# Fitting a nanobody to a DUF3489 protein

The binding site on this DUF3489 domain-containing protein from Rhodobacterales mixes hydrophobic side chains with charged groups and exposed backbone. A binder has to cover the greasy surface without leaving the polar groups cut off from water and short of partners. All structures and outcomes described here are model predictions rather than experimental results.

Target sequence: MAISTQKRAPRSNAGAGGRITKKDQLIKLLGQKNGADIKAISDKFGWQLHSTRAALSGLRKAGYELDTQKLEGKPARYTILSIPPLAEVQLDAA

Starting nanobody: DVQLVESGGGLVQPGGSLRLSCAASESSFSRYFVAWYRQGPGEQRELVAVITVNDKIRYADSVKGRFTISRDNAKNMVYLLMSNLRPEDTAVYYCNRLFFEPWGQGTQVTVSS

Folding the sequences together gives this model.
């Protein structure tokens, strides 16, 4: 997450056209039919499980509705059911 | 891998209507969220409408009630019906799976007298 606005590496969004964030990539993955399980998410992004849970929590806080499917003996599987109003989804193009 | 080709743009008077089409070349288009974006001159590309794999739909506030997105999975087509067009709707319109690259050439919509 490159949202450090104070003293972290200043990344102007004005020149970042074409690149998508990890959040956007997660939305791409979970927006596909059948979504992905938490292990597949973690492996794809190189995250530890706690980072993956934090990212999923971040999507819910951003207004994405997630379906969680739990099957016996399998990791939880996540799918996006709905997205927030588009003003809140717009690419980080400011 | 999926190639999407936009068509249906043109010049139209304010208050007019156009129907944009988005054709998928091959893959299972129905497996993805699909979006229409637009980009006016000197502006950043913005989301206009999104249709989910479950056919849930969101519109930008600026087009709500005037634009309708729909999908025909059997034909691998997505449409944008634009009604009551305004000069501020003038833009190049692009379709893509939400957040995917690369972008197509888009289709120009010009709303002017």
């Amino acid at each position: 997450m490159a949202i450090s606005t104070q003293k972290r590496a200043p990344r102007s969004n004005a020149g970042a056209g074409g690149r998508i964030t990890k959040k956007d990539q997660l939305i791409k993955l979970l927006g596909q039919k059948n979504g992905a399980d938490i292990k597949a998410i973690s492996d794809k992004f190189g995250w530890q499980l706690h980072s993956t849970r934090a990212a999923l929590s971040g999507l819910r806080k951003a207004g994405y509705e997630l379906d969680t499917q739990k099957l016996e003996g399998k990791p939880a599987r996540y799918t996006i059911l709905s997205i927030p109003p588009l003003a809140e989804v717009q690419l980080d193009a400011a | 891998d999926v190639q999407l080709v936009e068509s249906g743009g043109g010049l139209v008077q304010p208050g007019g209507s156009l129907r944009l089409s988005c054709a998928a070349s091959e893959s299972s288009f129905s497996r993805y969220f699909v979006a229409w974006y637009r980009q006016g001159p000197g502006e950043q590309r913005e989301l206009v409408a999104v249709i989910t794999v479950n056919d849930k739909i969101r519109y930008a506030d600026s087009v709500k009630g005037r634009f309708t997105i729909s999908r025909d999975n059997a034909k691998n087509m997505v449409y944008l019906l634009m009604s009551n067009l305004r000069p501020e709707d003038t833009a190049v319109y692009y379709c893509n799976r939400l957040f995917f690259e690369p972008w197509g050439q888009g289709t120009q919509v010009t709303v002017s007298s």

Residues are numbered sequentially along each chain, not by an antibody scheme. In the binder's CDR1 loop, R31 makes a backbone-to-backbone hydrogen bond with target K33, Y32 rests on target Q32, and F33 covers target G31, I80 and I83. Framework residue L47 and CDR2 residues V50 and R58 gather around target L86. In CDR3, F99 spans target D24, I27, K28, V89 and L91, while F100 lies against target K28.

Each mutant is made from, and compared with, the best design so far.

## CDR2 and the surface around target L86

What happens when the binder takes V50M and E101S?

Prediction: The mutant ranks far lower than the starting design. Binder V50 fits against target I83 and L86, while E101 has no consistent partner. The mutant cannot be placed reliably on the target. The longer methionine may crowd this hydrophobic spot, but the two substitutions cannot be judged separately.

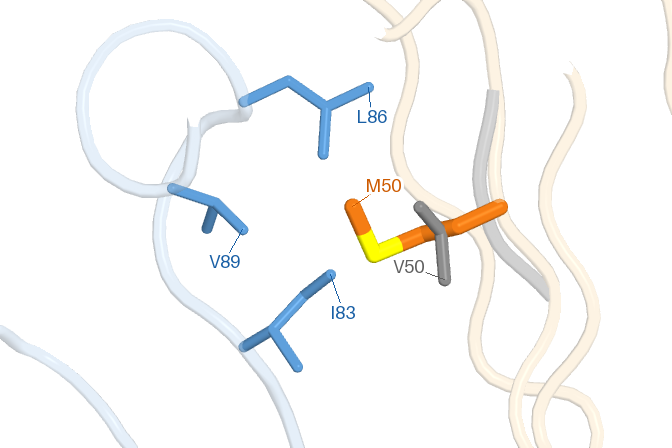
V50M, laid onto the earlier design's pose near target I83, L86 and V89, with the old side chain gray, the new one orange and target residues blue. Here and below, any dashes link polar atoms that lie close in one sampled model; the text follows the consensus of the predictions, so the two can differ.

How does the binder respond to T52Y with F100V?

Prediction: The pair is predicted to weaken binding greatly. Binder T52 only grazes target L81, and F100 leans on target K28; after the change, no dependable binding arrangement emerges. Tyrosine may be too large beside the target strand, or valine too short to cover the lysine.

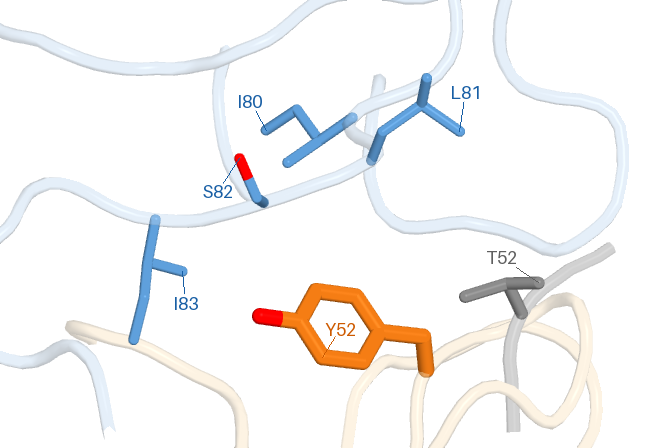
T52Y beside target I80, L81, S82 and I83.

What follows from K56P and R58W in CDR2?

Prediction: This mutant ranks much lower. Binder R58 hydrogen-bonds to the backbone of target I83 and lies along I83, P84, P85 and L86, while binder K56 skims target E65, L81 and S82. The mutant's placement is uncertain. Tryptophan lacks arginine's flexible reach and proline restricts the backbone, so either could disturb the fit.

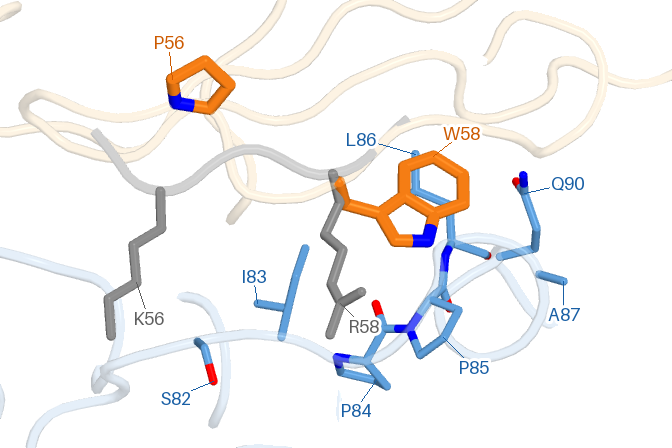
R58W and K56P, laid onto the earlier design's pose near target S82 through A87 and Q90.

Where does a mutant with R31S and R58G rank?

Prediction: It ranks far lower, so the starting design stays. With no trustworthy pose, its contacts are unknown. Serine could in principle keep binder R31's backbone bond to target K33, whereas glycine has no side chain to lay along target I83 through L86. That makes R58G the likelier cause, though it is not isolated.

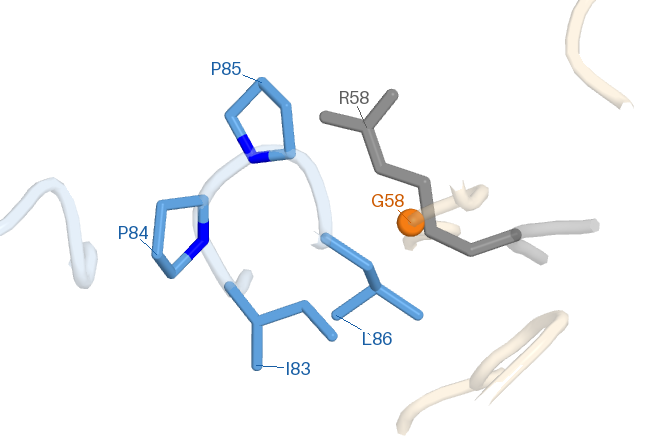
R58G beside target I83, P84, P85 and L86.

## CDR1, CDR3 and the target's lysine patch

What is the effect of R31D together with F100Y?

Prediction: These substitutions are predicted to strengthen binding, and both are carried forward. Binder D31 keeps the backbone bond to target K33 and now also nestles against that residue. Binder Y100 keeps the contact with target K28 and adds a hydrogen bond to target Q32. An acid plausibly suits a lysine neighbour better than arginine does, and tyrosine adds a hydroxyl without giving up the ring. Either or both may account for the gain.

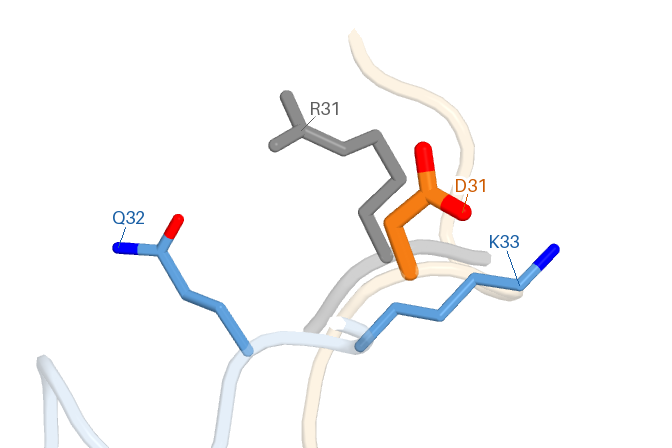
R31D beside target Q32 and K33.

How do Y59W and Y100H compare with the best design so far?

Prediction: Together they rank far lower. Binder position 59 merely brushes target L86 with either ring. H100 still meets target K28 but loses the bond to Q32, and binder F99 slips off K28. A new backbone bond between binder F33 and target G31 apparently does not compensate. The smaller histidine may support CDR3 less well.

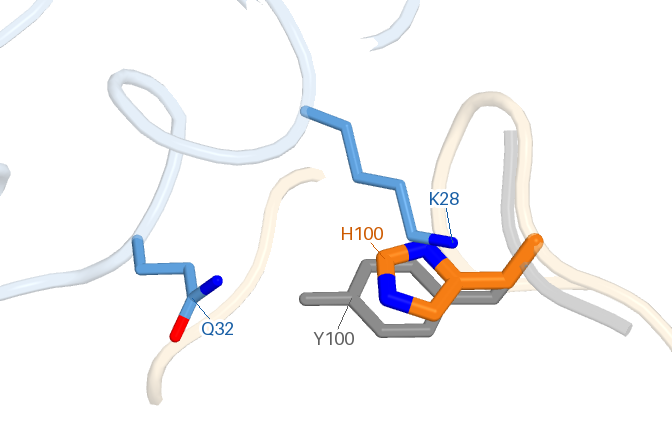
Y100H beside target K28 and Q32.

What do D31N and R58T do to the design?

Prediction: They are predicted to weaken binding. Binder N31 keeps the same contacts with target K33, although the negative charge is gone. Binder T58 still touches target I83 and L86 but gives up P84, P85 and the hydrogen bond to the I83 backbone. Threonine's short reach is the more visible problem, but the lost charge may also matter.

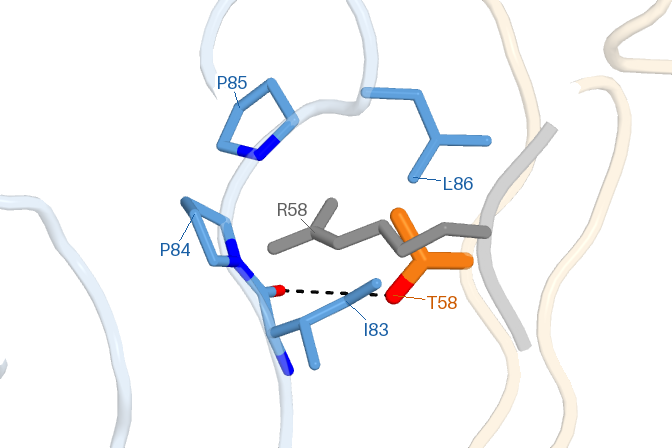
R58T beside target I83, P84, P85 and L86.

What if R58Y is combined with F99H?

Prediction: The result ranks much lower. No reliable complex is modelled, so only the old contacts offer clues. Binder F99 joins target D24, I27 and K28 to target V89, a role that may not suit the more polar histidine. Tyrosine at binder position 58 may also be unable to reproduce arginine's bond to the target backbone.

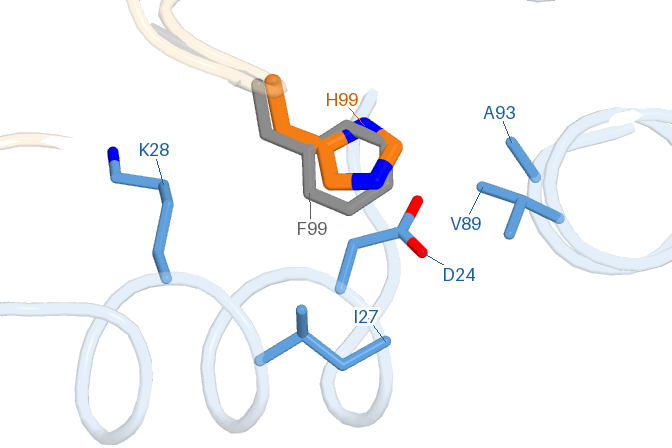
F99H, laid onto the earlier design's pose near target D24, I27, K28, V89 and A93.

## The region around target G31 and I83

How does the single substitution F33I fare?

Prediction: It ranks higher and joins D31 and Y100 in the best design so far. Binder I33 retains target G31 and I80 but lets go of I83, while binder T52 gains a hydrogen bond to the backbone of target L81. Here the credit belongs to one substitution. The smaller side chain may let CDR2 settle against the target strand.

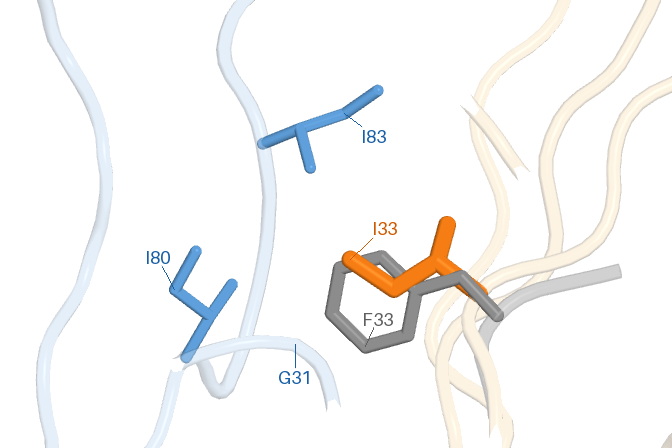
F33I beside target G31, I80 and I83.

What comes of Y32G with I33L?

Prediction: Binding is predicted to weaken sharply. Glycine removes the ring that rests on target Q32, and binder L33 contacts target G31, now with a backbone bond, but loses I80. The whole binder shifts: D31 trades its backbone bond with target K33 for a salt bridge, L98 meets target I27, and F99 leaves target K28 and V89. The new contacts seem a poor exchange for the earlier fit.

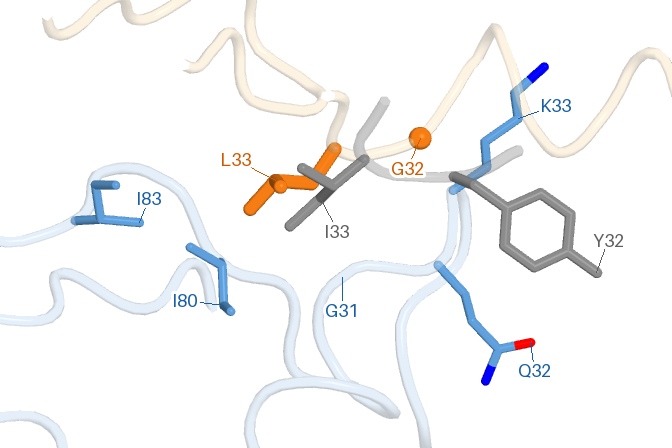
I33L and Y32G beside target G31, Q32, K33, I80 and I83.

Where do R58T and Y100L leave the binder?

Prediction: It ranks far lower. Binder T58 holds only target L86, with no bond to the I83 backbone. Binder L100 touches target K28, but its side chain cannot hydrogen-bond to Q32, and binder F99 loses target K28 and L91. Losses in both CDR2 and CDR3 probably contribute.

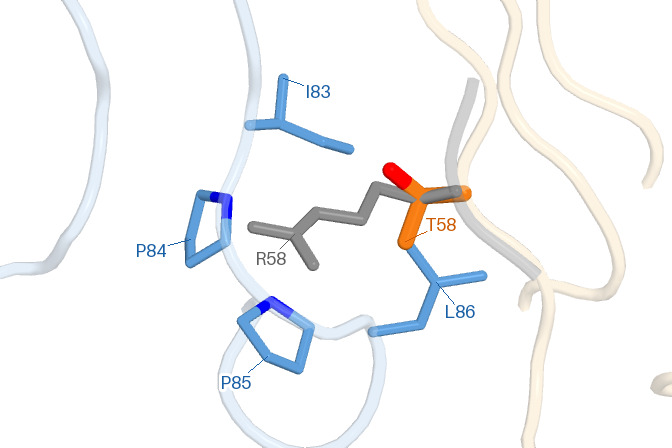
R58T with target I83 through L86.

## The strand at target L81 and the helix at K28

What is the outcome of N54A plus K56R?

Prediction: The mutant ranks higher, and both substitutions are kept. Binder A54 sits against target L81, as asparagine does. Binder R56 retains target S82, adds L81 and forms a salt bridge with target E65. Arginine's longer reach and broad charged tip offer a likely explanation, though alanine may contribute too.

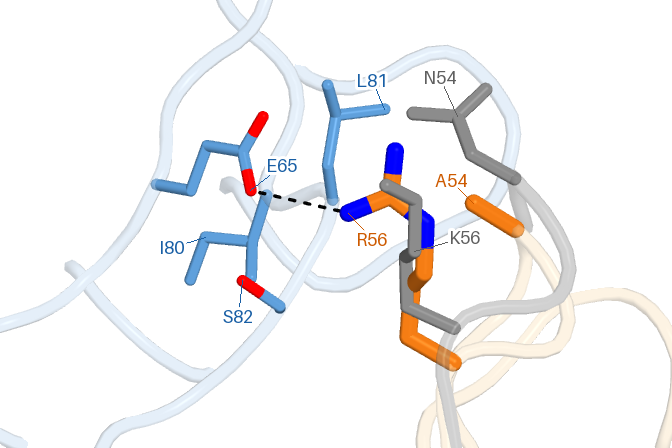
K56R and N54A beside target E65, I80, L81 and S82.

How does I33L behave alongside Y100P?

Prediction: The combination ranks lower. Binder L33 adds a backbone bond to target G31, and binder R58 regains packing against target I83. However, P100 has no lasting contact with the target, binder F99 loses target K28, and binder R97 brings its positive charge near that lysine. The disruption of CDR3 probably outweighs the added contacts.

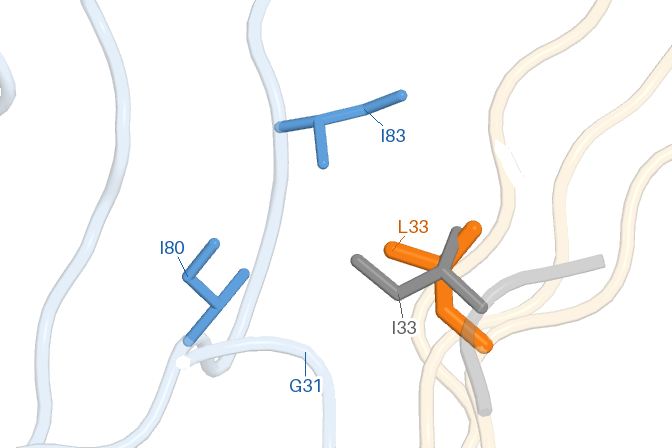
I33L beside target G31, I80 and I83.

What results from V53T and R58K?

Prediction: The mutant ranks about the same, and neither substitution is adopted. Binder T53, similar in shape to valine, stays against target K33. Binder K58 keeps the hydrogen bond to the target I83 backbone and the contact with L86, exchanging P84 and P85 for packing against I83. A long, flexible, positively charged donor seems able to stand in for arginine.

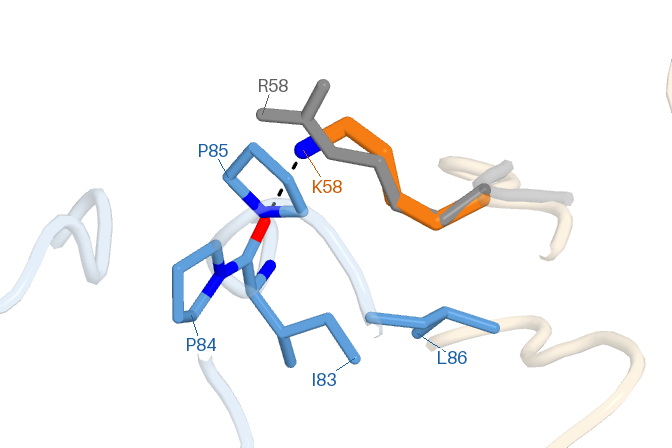
R58K beside target I83, P84, P85 and L86.

How does a mutant carrying T52V and L98I compare?

Prediction: It ranks far lower. Binder T52 touches target L81 and hydrogen-bonds to its backbone, whereas binder L98 has only glancing contact with target K28 and I83. The mutant has no well-defined pose. Valine matches threonine's shape but lacks its hydroxyl, which suggests that the bond matters, although L98I could also alter CDR3.

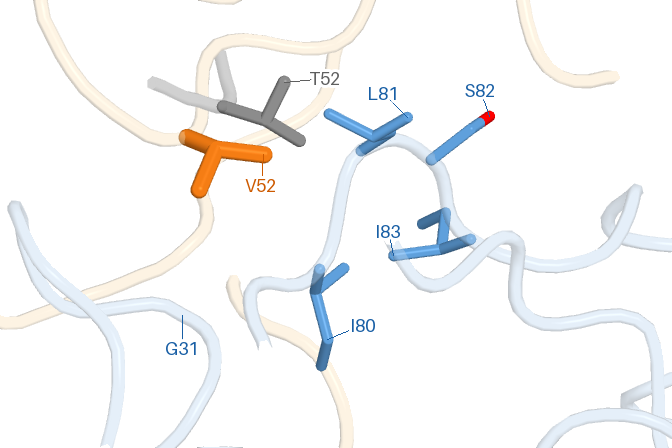
T52V beside target G31 and I80 through I83.

What happens with A54T and Y100I?

Prediction: The pair is predicted to weaken binding substantially. Binder T54 gains a bond to the backbone of target L81, and binder R58 picks up packing against target I83, but binder T52 and R56 no longer lie snugly against L81. Binder I100 touches target K28 without bonding to Q32, and binder F99 again loses K28. Either loop could be responsible.

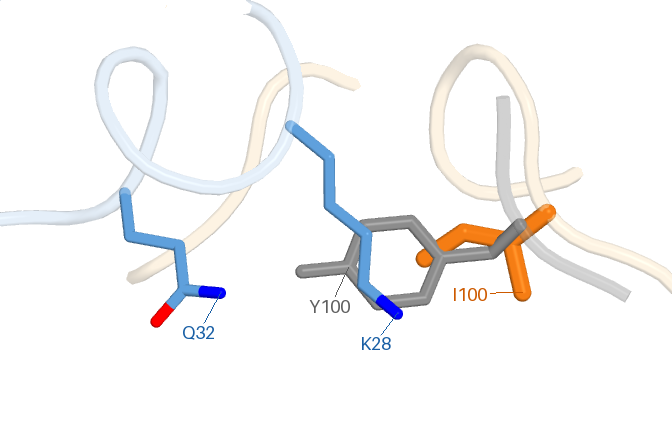
Y100I beside target K28 and Q32.

## The interface as a whole

The best design overall carries R31D, F33I, N54A, K56R and F100Y. It ranks far higher than the starting nanobody, and its interface is predicted with confidence.

Final sequence: DVQLVESGGGLVQPGGSLRLSCAASESSFSDYIVAWYRQGPGEQRELVAVITVADRIRYADSVKGRFTISRDNAKNMVYLLMSNLRPEDTAVYYCNRLFYEPWGQGTQVTVSS

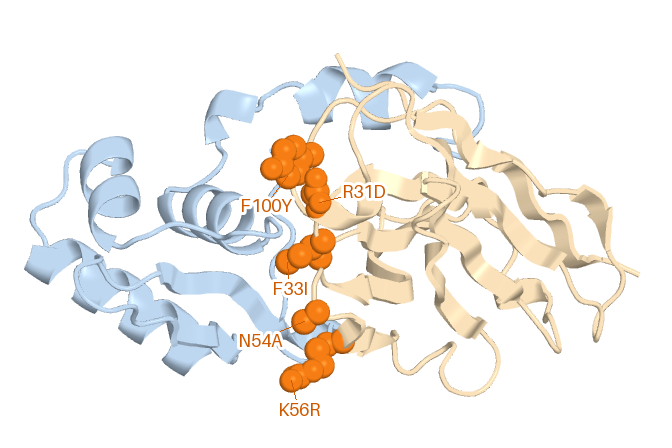
The final complex, with the target pale blue, the binder pale orange and the side chains that differ from the start as orange spheres.

The predictions favor hydrophobic cover bordered by well-placed polar groups. Binder Y37, L47 and V50 together cover target I83, L86, V89 and L91. In CDR3, the preference is for phenylalanine at 99 against the helix around target I27, and tyrosine at 100 to rest on target K28 and bond to Q32. In CDR1, it is for aspartate at 31 beside target K33, a retained ring at 32 and isoleucine at 33 over target G31. CDR2 does best with a small hydroxyl-bearing side chain at 52 for the target L81 backbone, alanine at 54, arginine at 56 for target E65, and arginine or lysine at 58 for the target I83 backbone.

Most of these preferences are inferred from paired substitutions, and only F33I is tested alone. With that caution, the predictions argue against short or aromatic side chains at binder position 58, giving up threonine at 52, stripping the ring from 32, and replacing Y100 with a residue that cannot hydrogen-bond to target Q32.